# Mutating an antibody Fv against ribosomal protein bS16

The target is bacterial small ribosomal subunit protein bS16: MAVHLRLARTGRHKRPMYRVVAADSRKARDGRFLEILGIFDPLKEAGVPELKQERVLNWLRHGAQPTVTVRTLLRRAGVWKQFEAEKAAQKKASAKS

The starting Fv, numbered sequentially along each chain, is: VH: EVQLLESGGDLIQPGGSLRLSCAASGVTSNDAWDSWVRQAPGKGLEWVSIILSSGSTYYADSVKGRFTISRDNSKNTLYLQMHSLRAEDTAVYYCAREEFYPLMYVWGKGTTVTVSS VL: DIVMTQSPSFLSASVGDRVTITCRASQGVGYYYAWYQQKPGKAPKLLIQASGKLQSGVPSRFSGSGSGTEFTLTISSLQPEDFATYYCQQIASFPFTFGQGTKVEIK

Computed backbone of the complex, before any changes:
């Protein structure tokens, strides 16, 4: 199963809002998702989303692929840097064992 | 095993102010979304407000400008500051928390606010 | 605001019955909804979260289905402890409005 981390628009006509979700790549078209990972309100925040950080990291550790837009949001929130640091530390620890 | 306990509900006159508290125990992180939901006597549930992990807040139109949600992470306590109270604000007020690790949804047992002359 | 309308508002049923409660939204909410159970004098309990996901500790006789403007809560075989009021909630856009409730009573 290939999992994406993607945005889904959920807001009203005059109050747009987005969700960051984990979704099966084959079911993304019908709007189904596996888990809600965050909220992005373009009217309230200067480009920084509200992420459920540990939930996002869990999906990334299991090979989920963020879309280009989601990766940008993960970088703004500092989650991508944390994931890369974790991955680097784990690789270093494995090389020593 | 996060547990929530609301306090601060009282009988108050119209136009008065009141602050509700919601103390959280068993909290393992500050990474959570906290809400207030109220229920008038004999009526259904009404969403009131939410505060997100970053501190961003959202309110129902019926309470905007009168109510303020806030959270003190050092005390693991959620607040609802209420001003300009009206009879229609009479309700049991519940706090609710979406805890992200482990993922669970927890509700307090409620505190009663009565606004009456 | 998105208006959530439940049907029926009141339901009388026997133990063992299959019970279906429907929620209709005034605008499409996709899979962004939840179902709650509330017993008298108690706080609500989350049963079903977004995308029909059953919460931990909730019996498998509860299920959620549907999306968009219409979705349902089903109890496959009603038990004595299921007599309660049930609420739907949309979580697609603020404010996260609830339906008016469905009271389920024993026949």
């Amino acid at each position: 199963m290939a999992v994406h981390l993607r945005l889904a628009r959920t807001g009203r006509h005059k109050r747009p809002m987005y969700r960051v979700v984990a979704a099966d790549s084959r079911k993304a078209r019908d709007g189904r998702f596996l888990e809600i990972l965050g909220i992005f309100d373009p009217l309230k925040e200067a480009g920084v989303p509200e992420l459920k950080q540990e939930r996002v990291l869990n999906w990334l550790r299991h090979g989920a692929q963020p879309t280009v837009t989601v990766r940008t949001l993960l970088r703004r929130a500092g989650v991508w840097k944390q994931f890369e640091a974790e991955k680097a530390a784990q690789k270093k620890a494995s090389a020593k064992s | 095993e996060v547990q929530l306990l609301e306090s601060g509900g009282d009988l108050i006159q119209p136009g008065g102010s009141l602050r509700l508290s919601c103390a959280a125990s068993g909290v393992t992180s500050n990474d959570a979304w906290d809400s207030w939901v109220r229920q008038a006597p004999g009526k259904g549930l009404e969403w009131v407000s939410i505060i997100l992990s970053s501190g961003s807040t959202y309110y129902a139109d019926s309470v905007k400008g009168r109510f303020t949600i806030s959270r003190d992470n050092s005390k693991n306590t959620l607040y609802l500051q209420m001003h300009s109270l009206r009879a229609e604000d009479t309700a049991v007020y519940y706090c609710a928390r979406e805890e992200f690790y482990p993922l669970m949804y927890v509700w307090g047992k409620g505190t009663t606010v009565t606004v009456s002359s | 605001d998105i208006v959530m309308t439940q049907s029926p508002s009141f339901l009388s049923a026997s133990v063992g019955d299959r019970v279906t409660i429907t929620c209709r939204a005034s605008q499409g909410v996709g899979y962004y909804y939840a179902w709650y159970q509330q017993k008298p004098g108690k706080a609500p309990k989350l049963l079903i979260q977004a995308s029909g996901k059953l919460q931990s500790g909730v019996p498998s006789r509860f299920s959620g289905s549907g999306s968009g403007t219409e979705f349902t809560l089903t109890i496959s075989s009603l038990q004595p402890e299921d007599f309660a009021t049930y609420y739907c909630q949309q979580i697609a856009s603020f404010p996260f409005t609830f339906g008016q409730g469905t009271k389920v009573e024993i026949k």

All structures and effects described here are computed predictions of the interface, not measurements.

## VH D31S + T57N, VL Y31T + A92K

What happens when four loop positions change together? Predicted affinity is about the same, so the starting design remains the current lead. VH S31 drops a hydrogen bond to the target's Q53 backbone, and VL T31 gives up tyrosine's packing and hydrogen bond around target R32. VH N57 keeps a backbone bond to K44, while VL K92 packs against T10 and shifts its backbone bond to R19, perhaps compensating.

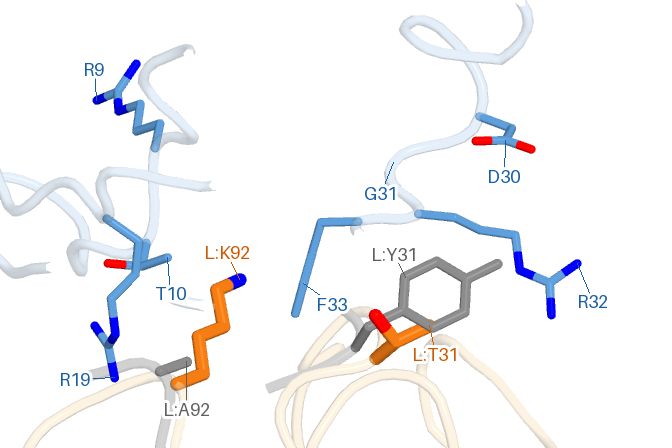
VL Y31T + A92K near target T10, R19 and R32, with old side chains gray, new ones orange and target residues blue. Dashes in these pictures mark polar contacts in a single prediction; the description keeps to bonds found in a majority of the models.

## VH T57N + Y58L, VL Y31Q + F96I

How does replacing three aromatic rings play out? Predicted affinity is far lower. VH L58 loses tyrosine's hydrogen bond to target D41 and its packing on D41 and K44, while VL Q31 touches only R32. The previous variant tolerates VH T57N and a ringless VL 31, so suspicion falls on VH Y58L, though it is not isolated.

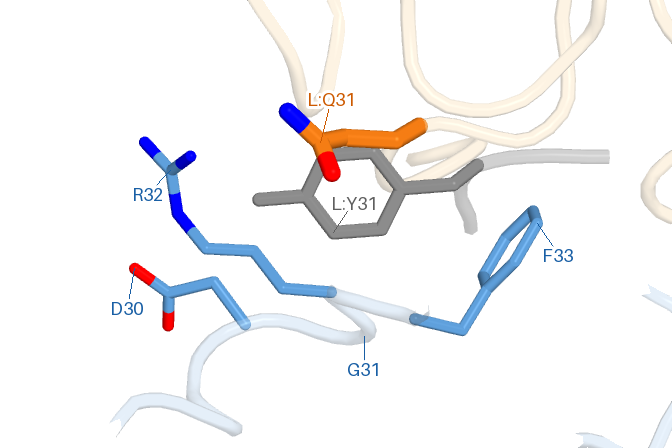
VL Y31Q beside target G31, R32 and F33.

## VH S54Q + S56N

What do amides do in place of two CDR-H2 serines? They are predicted to boost binding, and this variant becomes the current lead. VH Q54 trades a side-chain hydrogen bond to target E50 for packing. VH 56, previously peripheral, now packs against K44 and E50 and hydrogen-bonds to E50. Fuller engagement of that glutamate plausibly explains the gain.

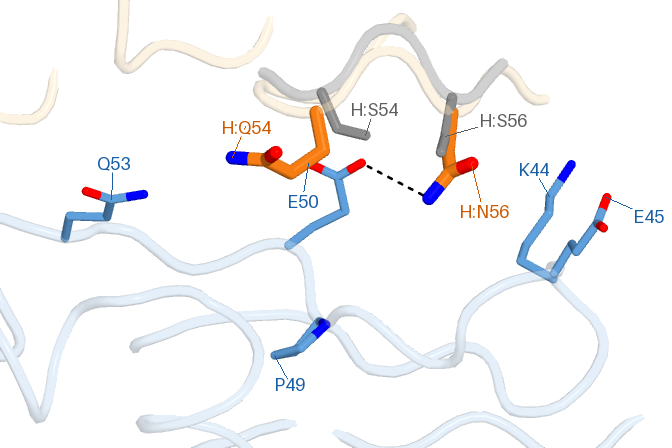
VH S54Q + S56N near target K44 and E50.

## VH S53G + G55R, VL A92S + F94G

What follows from a set that introduces two glycines? Predicted affinity decreases. VH G53 loses serine's hydrogen bonds to target E50, and neighboring VH Q54 lets go too. VL G94 has no ring to rest against M17. Lost contacts and greater loop flexibility may both contribute.

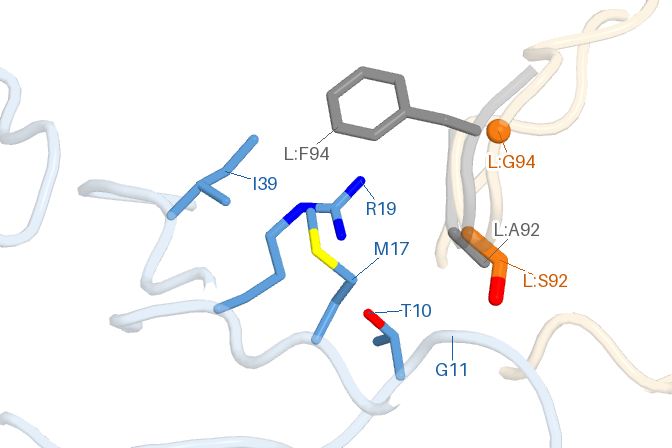
VL A92S + F94G near target T10, M17 and I39.

## VH Y101R, VL Y32F + G52E + F96Y

How do two new charges and two aromatic swaps fare? Predicted affinity increases, making this the current lead. VL F32, lacking tyrosine's hydroxyl, adds nonpolar target A8 and V21 to its contacts with T10, R19, F33 and I36. VL E52 forms a new salt bridge with R32, and VL Y96 gains a hydrogen bond to R19. VH R101 still lies against E54, now with complementary charge. Any of these could contribute.

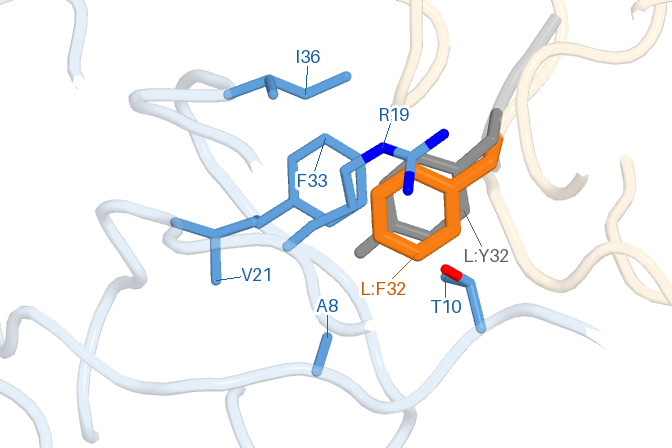
VL Y32F among target A8, T10, R19, V21, F33 and I36.

## VH D31E, VL Y31W + A50L + F94L

What if three side chains grow and one shrinks? The variant is expected to reduce affinity sharply. VL L50 loses alanine's contact with target F33, and adjacent VL S51 loses its bond to the F33 backbone. VL W31 exchanges a hydrogen bond to R32 for one to the D30 backbone, and VL L94 keeps M17 but loses I39. Crowding near F33 is one possible cause.

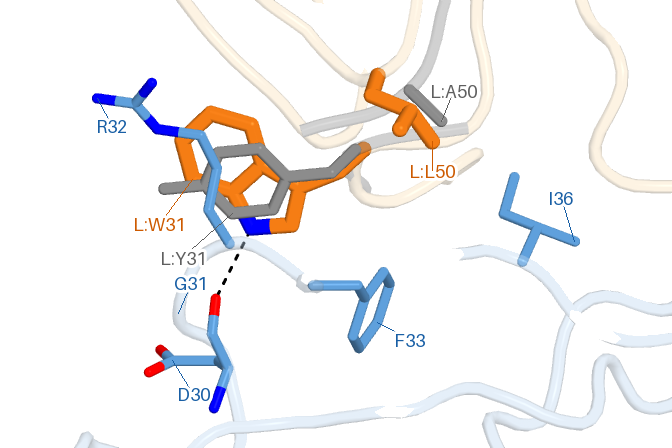
VL Y31W + A50L near target D30, R32, F33 and I36.

## VH L52A, VL S51I

What comes of trimming one side chain and enlarging another? Predicted affinity is lower. VH A52 no longer reaches target I39, and its loop loses two hydrogen bonds to E50. Branched VL I51 leans on R32, abandoning serine's packing and hydrogen bond with F33. Either mutation could be responsible.

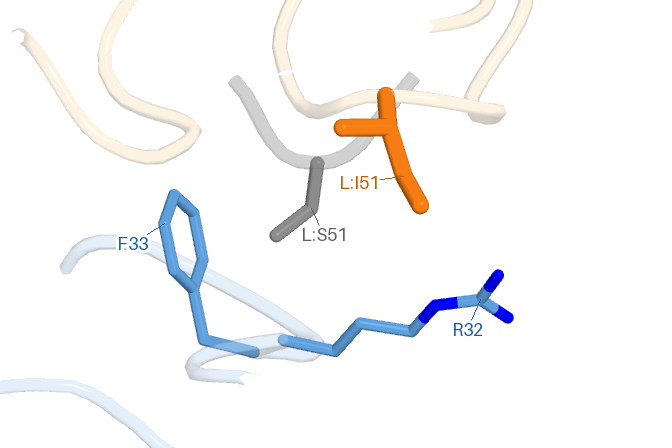
VL S51I beside target R32 and F33.

## VH N56S, VL F32W + S51N + S93T

Do swaps within chemical families matter? These are predicted to diminish binding greatly. VH S56, VL W32 and VL N51 keep their predecessors' contacts, although VL Y31 and VL A92 lose hydrogen bonds to target R32 and R19. The larger ring may displace its neighbors, but the contacts do not explain so large a drop.

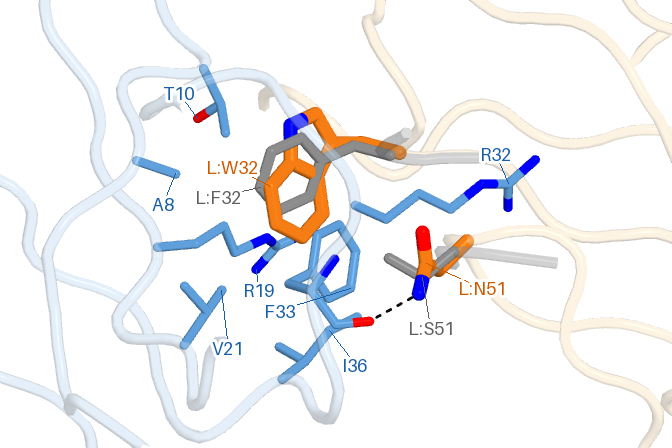
VL F32W + S51N near target R19, V21, F33 and I36.

## VH N56S, VL S51G

What is the effect of shortening two polar residues? Predicted affinity is essentially unchanged, and the current lead stays. VH S56 engages target E50 as asparagine does. VL G51 loses contact with F33, suggesting that serine's hydrogen bond there is dispensable.

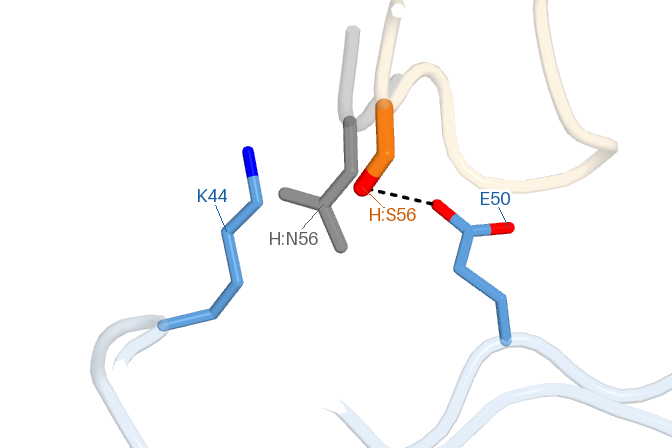
VH N56S beside target K44 and E50.

## VH S53L + G55R

How does CDR-H2 respond to two larger residues? Predicted affinity holds roughly level, leaving the current lead in place. VH L53 loses the side-chain bond to target E50 but retains the backbone one, while VH R55 gives up glycine's backbone bond. The network around E50 appears to have some redundancy.

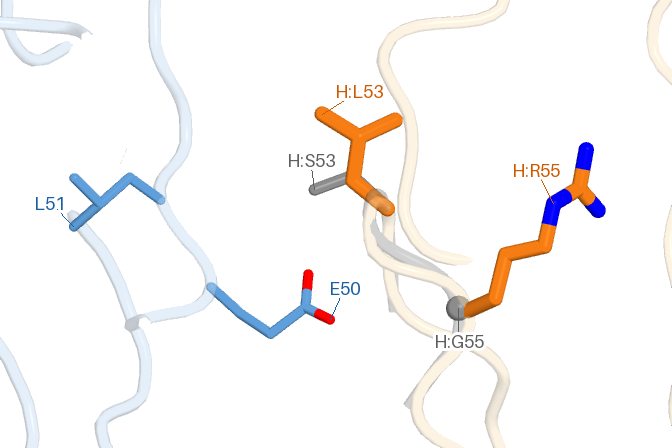
VH S53L + G55R near target E50 and L51.

## VL Y31L + Y96L

What happens when two tyrosines become leucines? The pair is expected to reduce affinity. Leucine has no hydroxyl, so the hydrogen bonds to target R32 and R19 disappear, along with packing on G31. Since an earlier variant tolerates VL Y31T, the change at VL 96 may matter more, although the backgrounds differ.

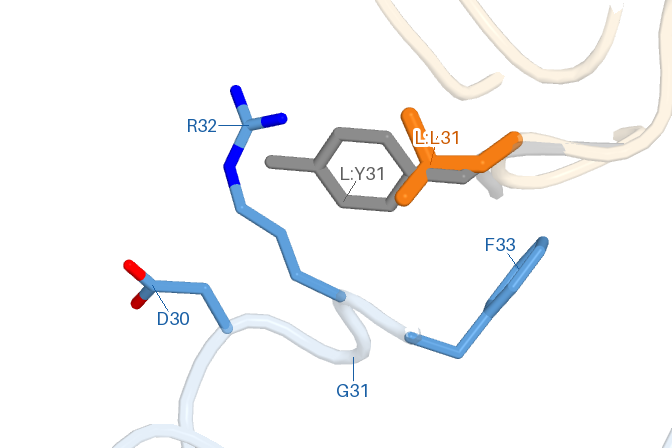
VL Y31L beside target G31, R32 and F33.

## VH G55Y, VL F32I

What if one loop gains a ring and another loses one? Predicted affinity decreases steeply. The complex cannot be modelled reliably, so the new contacts are unknown. Isoleucine may fail to cover the patch around target V21 and I36, or tyrosine may distort the VH turn where glycine bonds to E50.

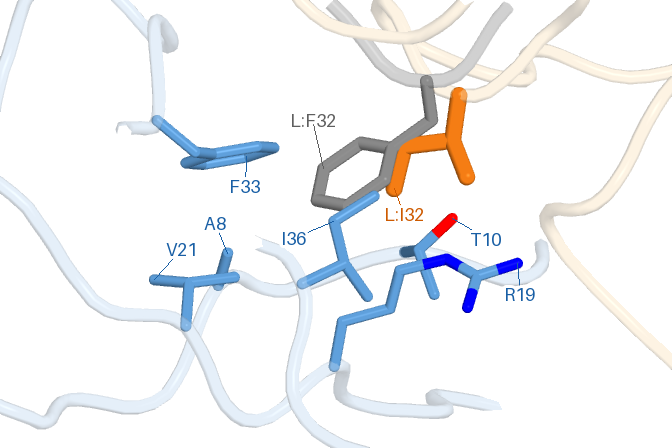
VL F32I with target A8, V21, F33 and I36.

## VH L52H + N56D + F100K, VL S51R

How do four ionizable side chains fare? Predicted affinity is much lower, again without a trustworthy binding geometry. Judging from the old contacts, repulsion is plausible: VH D56 would face target E50, and VH K100 would face K52 and R55. VL R51 also brings bulk and charge beside F33.

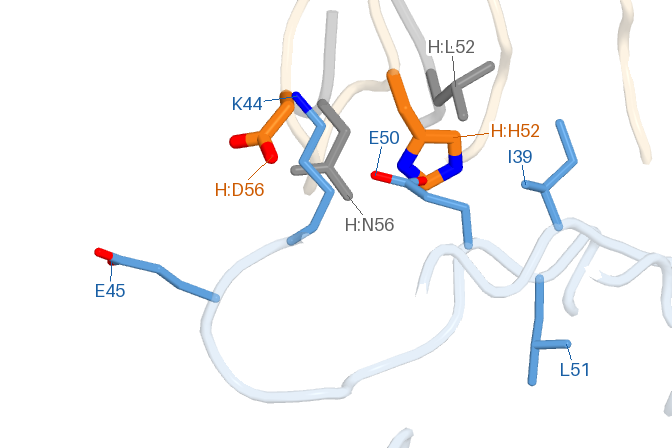
VH N56D + L52H, laid onto the current lead's pose, near target I39, K44 and E50.

## VH S53D, VL S93N + Y96F

What results from rearranging hydrogen-bonding groups? Predicted affinity barely moves, and the current lead is kept. VH D53 retains its backbone bond to target E50 despite their like charges. VL F96 loses the bond to R19, while VL N93 gains packing and a hydrogen bond at T10, possibly balancing the losses.

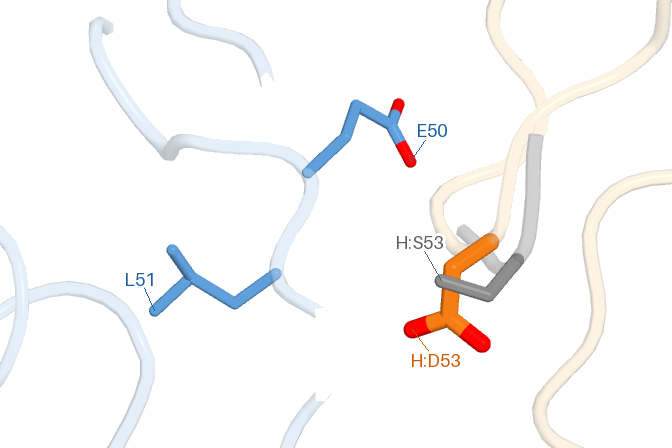
VH S53D beside target E50 and L51.

## VH Q54W, VL S51A

What do two less polar side chains change? Predicted affinity stays similar, so neither is carried forward. VH W54 preserves glutamine's contacts with target E50 and adds V48, suggesting room for bulk. VL A51 still touches F33, without serine's hydrogen bond.

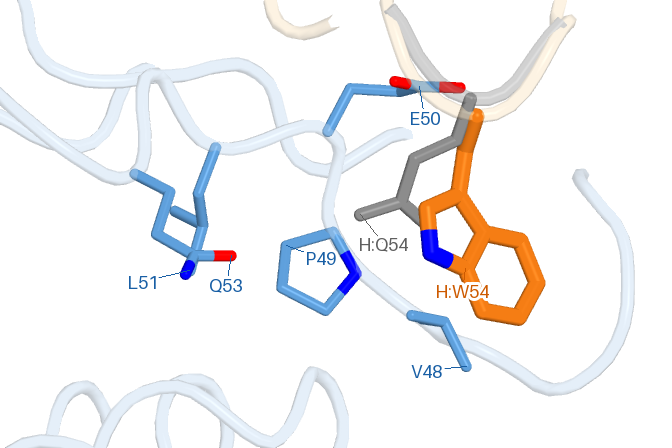
VH Q54W near target V48 and E50.

## VH N56S + F100E, VL Y33L

What happens with a set that puts another acid in CDR-H3? It is expected to enhance affinity and becomes the current lead. VH E100 keeps phenylalanine's packing on target K52 and R55, complements their charge, and adds hydrogen bonds to the Q53 and E54 backbones, which VH D31 relinquishes. VH S56 keeps its E50 contacts. VL 33 makes no lasting contact before or after, but could influence the new packing of VH W33 and VL I91 on target I36, so glutamate cannot take sole credit.

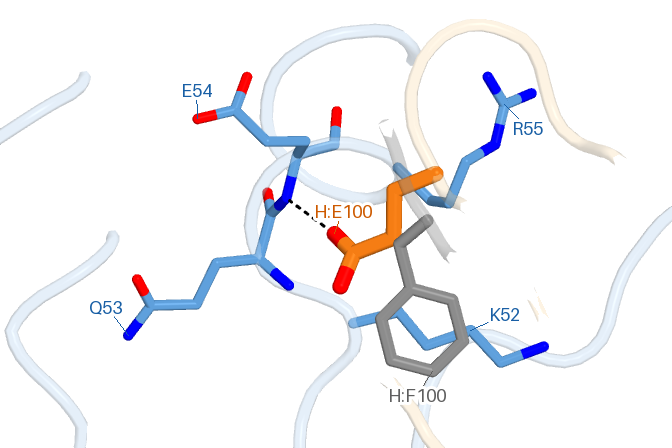
VH F100E among target K52, Q53, E54 and R55.

## VH S54Q + F100E + Y101R, VL Y32F + Y33L + G52E + F96Y

This last lead is the best overall, with VH 56 back to serine, a confidently modelled interface and far higher predicted affinity than the start: VH: EVQLLESGGDLIQPGGSLRLSCAASGVTSNDAWDSWVRQAPGKGLEWVSIILSQGSTYYADSVKGRFTISRDNSKNTLYLQMHSLRAEDTAVYYCAREEERPLMYVWGKGTTVTVSS VL: DIVMTQSPSFLSASVGDRVTITCRASQGVGYFLAWYQQKPGKAPKLLIQASEKLQSGVPSRFSGSGSGTEFTLTISSLQPEDFATYYCQQIASFPYTFGQGTKVEIK

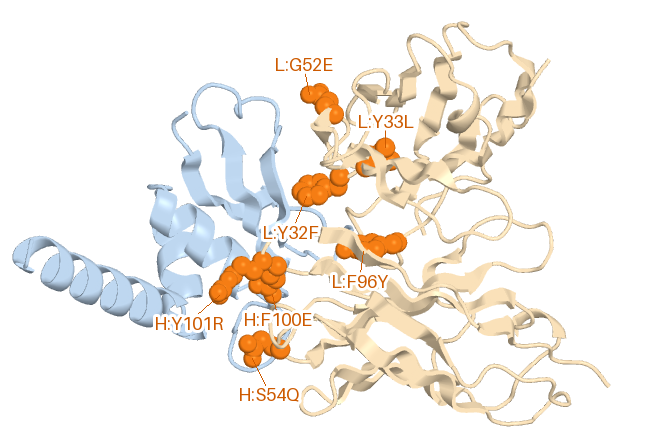
The final complex, with the target pale blue, the binder pale orange and side chains that differ from the start as orange spheres.

What does bS16 want from a binder? For packing, the predictions favor phenylalanine at VL 32 against target A8, V21, F33 and I36, with VH W33, VH L52 and VL F94 around target I39. They favor tyrosine at VH 58 for target D41, an aromatic ring at VL 96 near target R19, and a CDR-H2 backbone that hydrogen-bonds to target E50.

The favored charges are complementary: VH E98 and VH E100 by target K52, VH R101 at target E54, and VL E52 at target R32.

Although mutations are only tested in groups, the predictions argue against enlarging VL 50 or VL 51, putting tryptophan or isoleucine at VL 32, trimming VH 52, VH 58 or VL 94, and placing a positive charge at VH 100.